# Side-chain replacements in a minibinder against a DUF424 protein

The target is a DUF424 domain-containing protein from the DPANN group of archaea. The site spans several strands, a short helical stretch, nearby loops and the C-terminal tail.

Target sequence: MELAIKIHSSYRNVVALADLDLVGKKFEQDKRQLDIRENFYQEKTITQEEAIQLLQQQADQDSTFNIVGPKAIETAKQAGVISEANTCTVDNIPFALKLA

The starting design, a 94-residue helical minibinder: NKAEELAKELGDENSMLMKFFILVVIKEEKEDEEAYKYLVENFGKSLVDFLKEFYEKNPKLYDKVKKKAKEEAKKDKNYKILIEIMDEVKKELQ

A model of the two together, with the target as the first chain:
């Protein structure tokens, strides 16, 4: 299992996806931070292959995406839900947001 | 300060969801693509600091998002806390 995932029901559904080995860690740069908390990113663990299919299904449902970490970013790019233009970094950790 | 105390009351998970709500509403308004991109780059900030960047970037859009939050507050009391935070941030920066 390479990834952690949690799907939040909110104003718009938020698919939170992170590299499993980054869960529980915090990265800071200037006043920006990535706080990769288990309660936001990890309801279960999945493989990269499983995540690609799930992300594609969620995109068809007009979900939004919060993607953190190099493995998660690669997965989301392969699923077609984000592009390099959507990607930012904090302390060299990549993250991306896709808002329908 | 009072905005930070309210953000602690909201909690970490809900603070992340509120920043996401804000970005979604900004994108739906389609009025300021530059502000949207700027705030995406600042998504990693705390809710309070994120809101400070938002207000300084586009205070009129800030008020529109607060109006949308008032609609959501009818269904979810966490949006009432968000509105209080937004009001405190605005008072601090005026």
């Amino acid at each position: 299992m390479e990834l952690a995932i949690k799907i939040h029901s909110s104003y718009r559904n938020v698919v939170a996806l992170a590299d499993l080995d980054l869960v529980g860690k915090k990265f800071e740069q200037d006043k920006r931070q990535l706080d990769i908390r288990e309660n936001f990113y990890q309801e279960k663990t999945i493989t990269q292959e499983e995540a690609i299919q799930l992300l594609q299904q969620q995109a068809d449902q007009d979900s939004t995406f919060n993607i953190v970490g190099p493995k998660a970013i690669e997965t989301a790019k392969q699923a077609g839900v984000i592009s390099e233009a959507n990607t930012c970094t904090v302390d060299n950790i990549p993250f991306a947001l896709k808002l329908a | 300060n009072k905005a930070e105390e309210l953000a602690k009351e909201l909690g970490d998970e809900n603070s992340m969801l509120m920043k996401f709500f804000i970005l979604v509403v900004i994108k739906e308004e389609k009025e300021d693509e530059e502000a949207y991109k700027y705030l995406v780059e600042n998504f990693g900030k705390s809710l309070v600091d994120f809101l400070k960047e938002f207000y300084e970037k586009n205070p009129k859009l800030y008020d529109k998002v607060k109006k949308k939050a008032k609609e959501e507050a009818k269904k979810d009391k966490n949006y009432k806390i968000l509105i209080e935070i937004m009001d405190e941030v605005k008072k601090e920066l005026q």

Every structure and every effect on binding described here is predicted by computation, not measured.

Binder helix 2 supplies most of the starting interface. At one end, its D12 and E13 form salt bridges with target R37 and K6. In the middle, its M16 and L17 meet target F40, and its F20 lies against the strands. Farther along, binder F21, V24, V25 and E28 gather around target Y11, a loop residue also touched by K68 and E72 of binder helix 5.

## Design 1: E28A

E28A leaves predicted binding about where it was. Alanine gives up the glutamate's hydrogen bond and packing with target Y11 and its salt bridge with target R12. The contacts don't explain why that costs so little. The starting design remains the current lead.

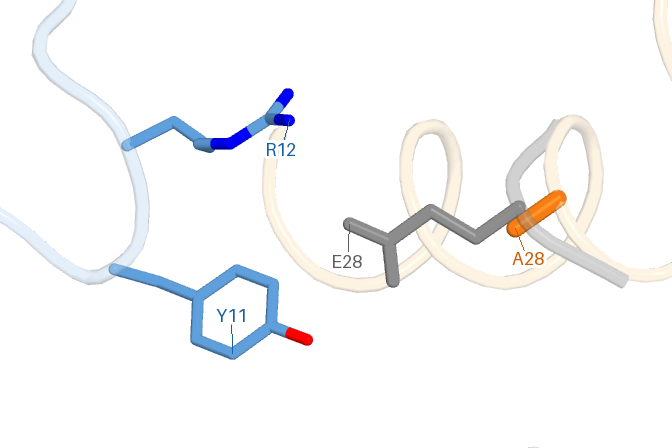
Binder E28A near target Y11 and R12, with the old side chain in gray, the new one in orange and target residues in blue. Here and below, any dashes link polar atoms that lie close in one sampled model; only those that persist from model to model count as bonds in the text.

## Design 2: D12Q+F21Y

Together, D12Q+F21Y have no clear effect on predicted binding, and neither is kept. Glutamine still rests against target R37, giving up the salt bridge but also removing a negative charge near target D35, so those effects may cancel. Tyrosine meets target Y11 as phenylalanine does, although binder V25 loses touch with that ring.

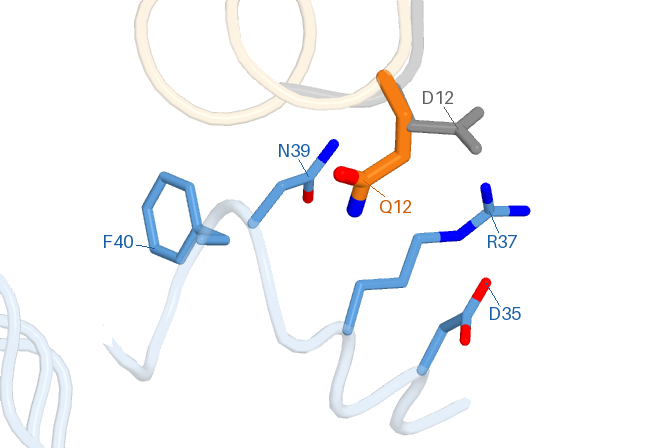
Binder D12Q with target D35, R37, N39 and F40.

## Design 3: E72Q

With E72Q in helix 5, computed binding is essentially unchanged, and the current lead stays. The similarly sized glutamine lies against target Y11 just as glutamate does, suggesting that this contact doesn't need a charge.

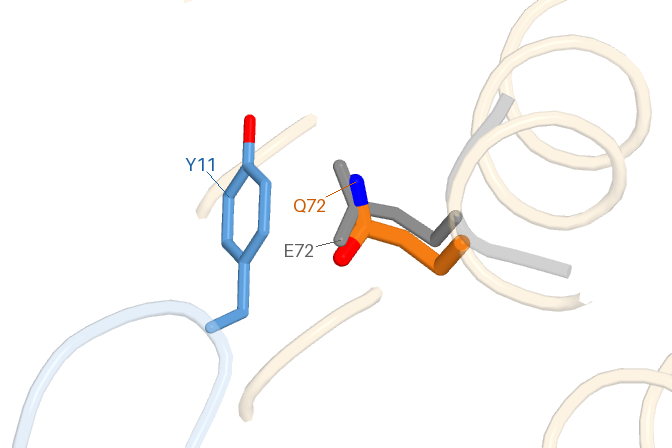
Binder E72Q beside target Y11.

## Design 4: V24N

V24N is predicted to strengthen binding greatly. In helix 2, valine offers only nonpolar contact to target Y11 and L99. Asparagine keeps both neighbors, reaches target R12 and hydrogen bonds to target T64. Elsewhere, binder K27 gains a hydrogen bond to the backbone of target L99, and binder F20 trades target F65 and L99 for F40.

A likely reading is that this spot holds polar groups that a small amide can satisfy and valine cannot. V24N is carried forward in the current lead.

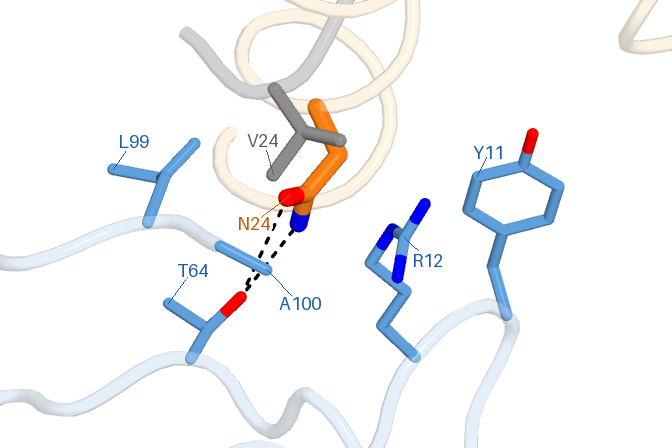
Binder V24N among target Y11, R12, T64, L99 and A100.

## Design 5: D12S+Y36E

Adding D12S+Y36E strengthens predicted binding further. Serine stays against target R37, with a hydrogen bond in place of aspartate's salt bridge. In helix 3, glutamate preserves tyrosine's contact with target L99. Packing around the target's tail also shifts: binder L23 meets L99 and binder K27 lies along L99 and A100, while binder N24 leaves L99 and K27 loses its hydrogen bond there.

The gain might come from a neutral side chain near target R37, a better fit at the tail, or both. Neither replacement is tested alone, and both join the current lead.

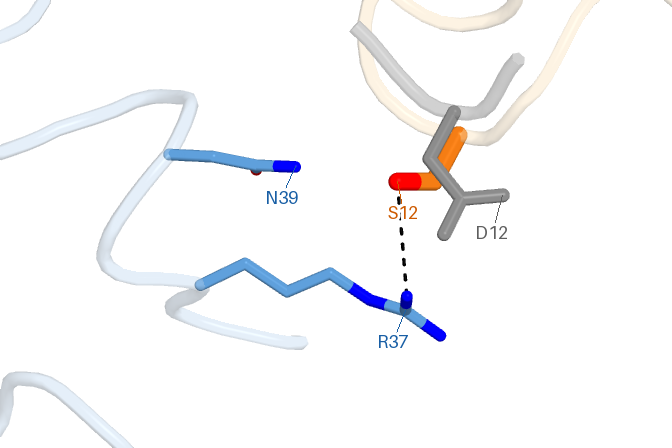
Binder D12S next to target R37 and N39.

## Design 6: F21Y

F21Y alone is predicted to neither strengthen nor weaken binding appreciably, and it is not adopted. Either ring sits against target Y11, and the added hydroxyl finds no hydrogen bond partner on the target. Binder N24 loses contact with target R12 at no evident cost.

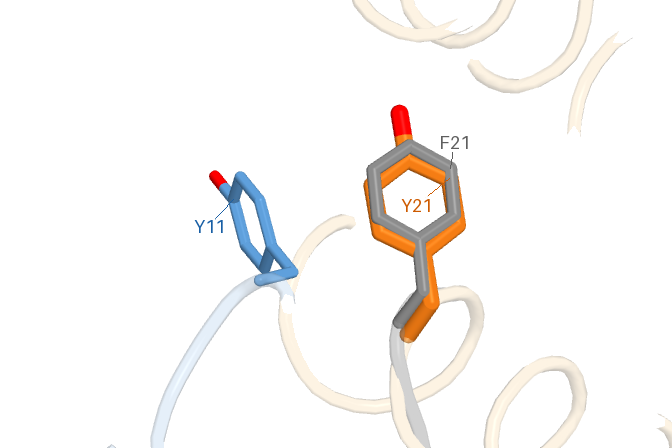
Binder F21Y alongside target Y11.

## Design 7: F21Y+E72D

The pair F21Y+E72D is predicted to weaken binding, so the current lead stands. Tyrosine still meets target Y11, but the shorter aspartate hardly reaches it. Binder K68 also comes off that ring, and binder N24 again leaves target R12.

Since F21Y alone is neutral on the same background, E72D is the likely cause, by itself or in combination. With glutamine tolerated earlier, reach seems to matter more than charge at position 72.

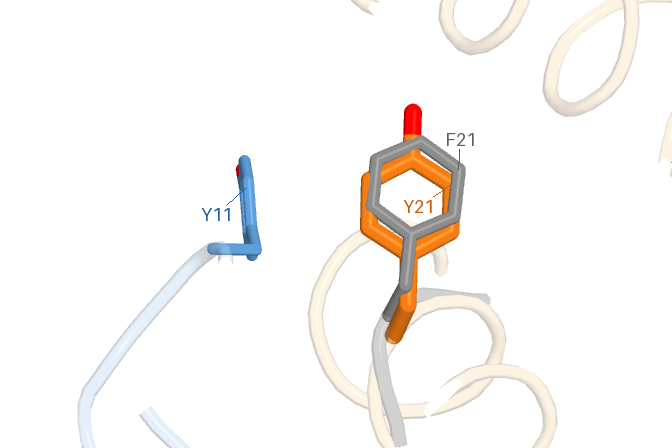
The binder's F21Y replacement, shown with target Y11.

## Design 8: F20H

Modelled binding strengthens with F20H. Phenylalanine, in the middle of helix 2, spreads across target V14, T64, N66, L97 and L99. Histidine touches only V14 and N66 of these, but forms a hydrogen bond with N66. Binder S12 also gains a hydrogen bond to target N39, and binder N24 settles against target A100.

This patch of strand mixes polar and nonpolar side chains, so a smaller ring that can pair with an amide plausibly suits it better than a broad hydrophobic one. F20H becomes part of the current lead.

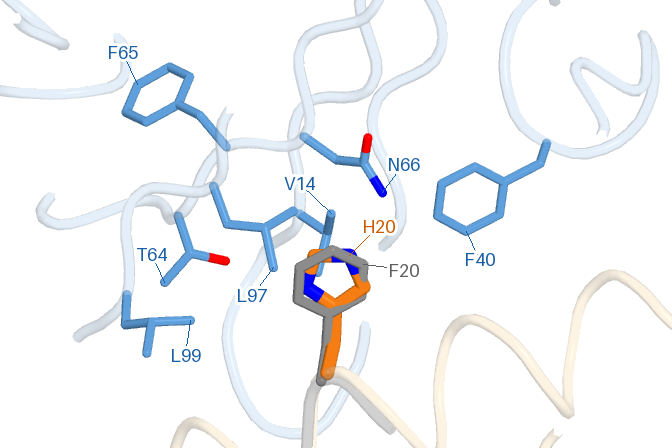
Binder F20H with target V14, F40, T64, F65, N66, L97 and L99.

## Design 9: E13S

E13S makes little difference to predicted binding and is left out. Glutamate's salt bridge to target K6 and hydrogen bond to target H8 give way to serine hydrogen bonds with the side chain and backbone of target N39. Binder S12 loses its hydrogen bond to target R37. The new polar contacts may roughly repay the old ones.

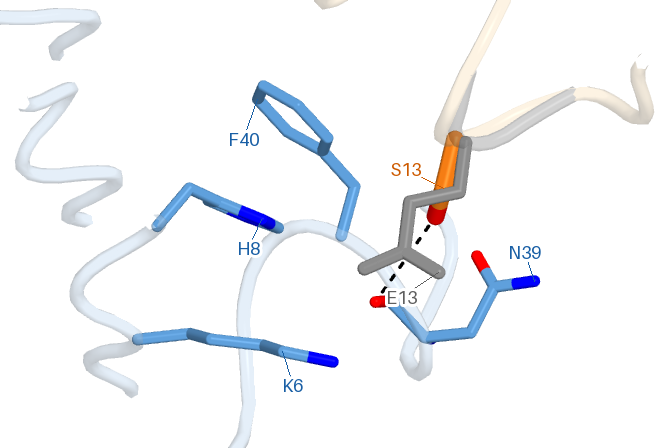
Binder E13S near target K6, H8, N39 and F40.

## Design 10: K27V

Binding is expected to stay about level with K27V, so the current lead keeps its lysine. That helix 2 residue lies along target L99 and A100, whereas valine reaches only L99, and binder E36 loses its own contact with L99. Some of this packing at the tail appears dispensable.

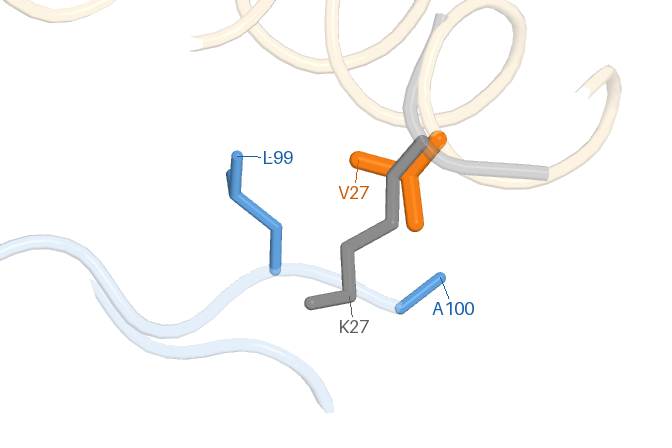
Binder K27V beside target L99 and A100.

## Design 11: K68H

K68H comes out neutral for predicted binding and is not carried forward. Lysine leans on target Y11 from helix 5, while histidine only grazes it. The hydrogen bond from binder S12 to target R37 disappears too, so neither interaction looks essential.

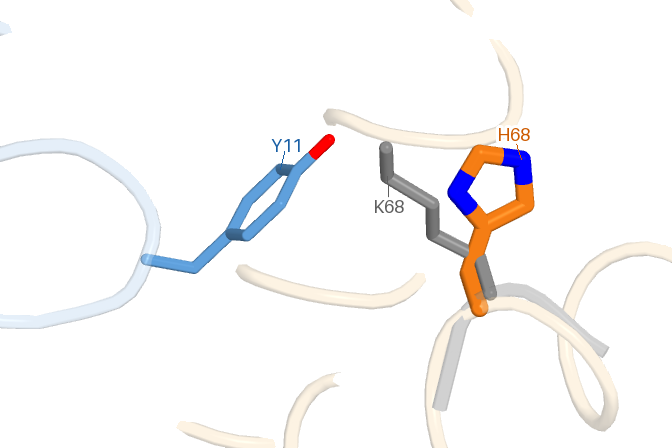
Binder K68H near target Y11.

## Design 12: F21I+E28D

Combining F21I+E28D is predicted to weaken binding sharply, and both are discarded. Isoleucine contacts target S10 instead of Y11, while aspartate retains the hydrogen bond to target Y11 and the salt bridge to target R12 but no longer packs against the ring. New hydrogen bonds involving backbone link binder N24 and V25 to target Y11. However, binder E13 and N24 lose their hydrogen bonds to target H8 and the A100 backbone, respectively, and binder L17 leaves target F40.

Both replacements remove packing from target Y11, which may unsettle helix 2 along its length. This design cannot divide the blame between them.

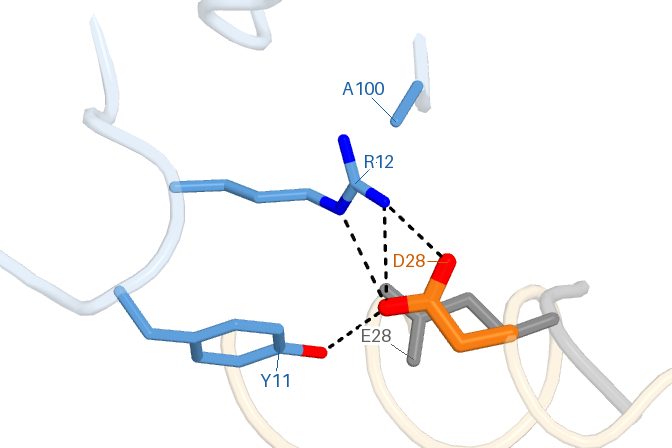
Binder E28D with target Y11, R12 and A100.

## Design 13: Y79I

Computed binding holds steady with Y79I in helix 6, and the current lead is unchanged. Tyrosine only brushes target Y11, and isoleucine has no lasting target contact, as fits a peripheral position. Binder E28 picks up target A100, while binder S12 drops its hydrogen bond to target R37.

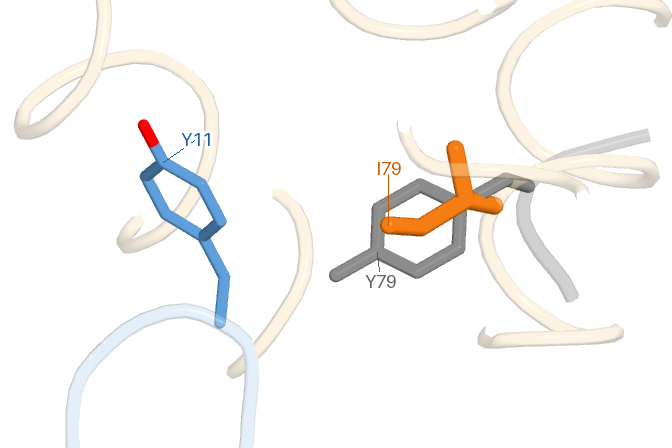
Binder Y79I and target Y11.

## Design 14: K68A

For K68A, the prediction is again no real change in binding, and it is not kept. Alanine gives up lysine's contact with target Y11 altogether. Along with K68H, this suggests that losing that contact is not enough to explain design 7.

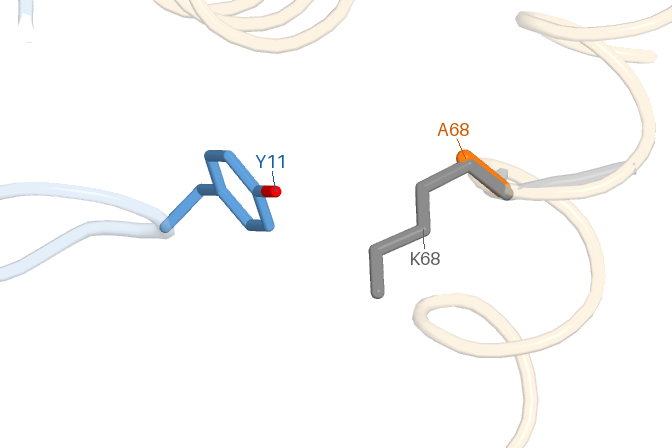
Binder K68A shown with target Y11.

## Design 15: E28V

E28V weakens predicted binding, so glutamate stays. Valine loses the hydrogen bond and packing with target Y11 and merely skims target R12, with no salt bridge. Binder N24 slips off target A100 and binder S12 loses its hydrogen bond to target R37, though binder F43 gains contact with target F95.

Alanine sheds the same glutamate contacts without penalty in design 1, so their loss is an incomplete explanation. Valine's beta branch may sit poorly in the helix, or E28 may matter more in the current lead than in the starting design.

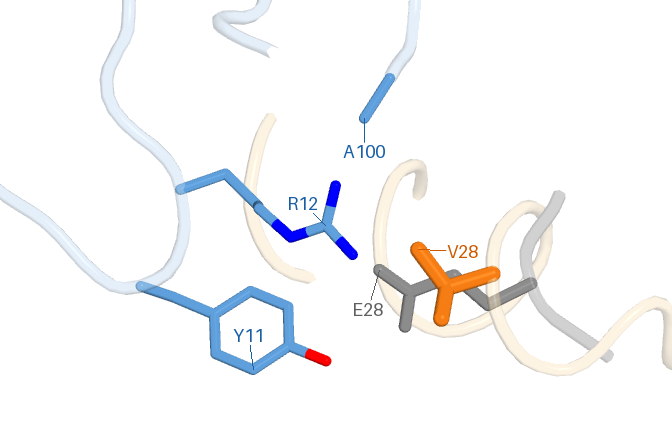
Binder E28V near target Y11, R12 and A100.

## Design 16: F21R

F21R is predicted to weaken binding by a wide margin and is rejected. Arginine abandons target Y11 and makes only glancing contact with target S9 and S10. Binder N24 regains a hydrogen bond to target T64, but loses its packing with target Y11 and A100 and its hydrogen bond to the A100 backbone.

With tyrosine tolerated alone and isoleucine part of a large predicted loss, the simplest inference is that an aromatic ring at position 21 holds target Y11 in place and helps seat binder N24.

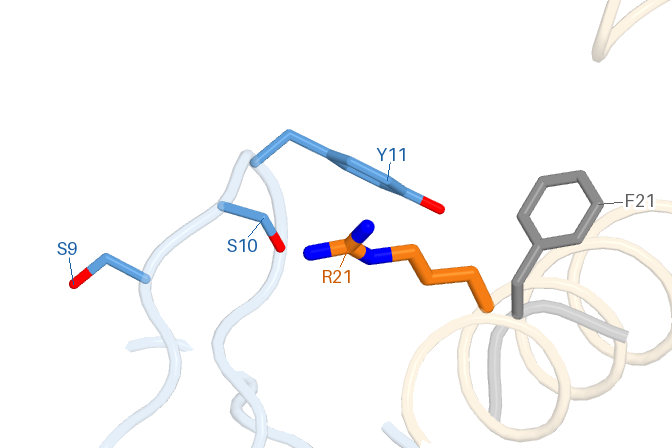
Binder F21R with target S9, S10 and Y11.

## V24N+D12S+Y36E+F20H and what the target wants

The best design overall is design 8, which carries V24N+D12S+Y36E+F20H. It is predicted to bind far more strongly than the starting design, and its interface is modelled with confidence.

Final sequence: NKAEELAKELGSENSMLMKHFILNVIKEEKEDEEAEKYLVENFGKSLVDFLKEFYEKNPKLYDKVKKKAKEEAKKDKNYKILIEIMDEVKKELQ

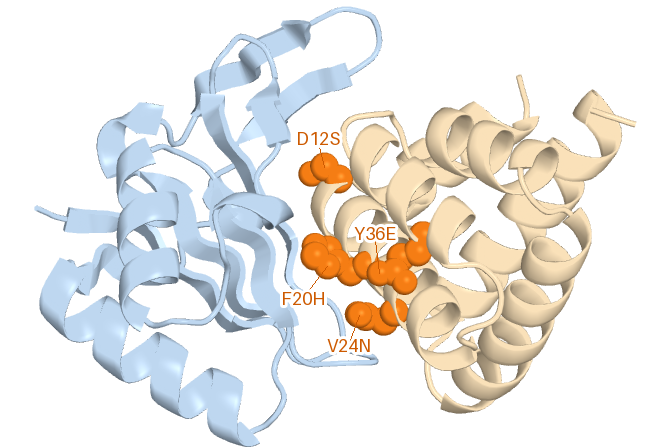
The whole final complex, with the target in pale blue, the binder in pale orange and side chains that differ from the start as orange spheres.

The predictions favor an interface carried by binder helix 2, with polar side chains at two central positions. Histidine at 20 hydrogen bonds to target N66, and asparagine at 24 fits between the target's Y11 loop and tail, where it ends up bonded to the A100 backbone. Position 21 calls for an aromatic ring against target Y11. Serine at 12 and glutamate at 36 are favored as a pair. The hydrophobic binder residues M16, L17, L23, V25 and F43 supply the surrounding packing, though none is tested by replacement.

Binder positions 13, 27, 68 and 79 tolerate the replacements tried, without gain. Glutamate is a sound choice at 28, and position 72 appears to need the reach of glutamate or glutamine. The predictions argue against arginine at 21, valine at 28, and the pairs F21I+E28D and F21Y+E72D, all of which strip packing from target Y11.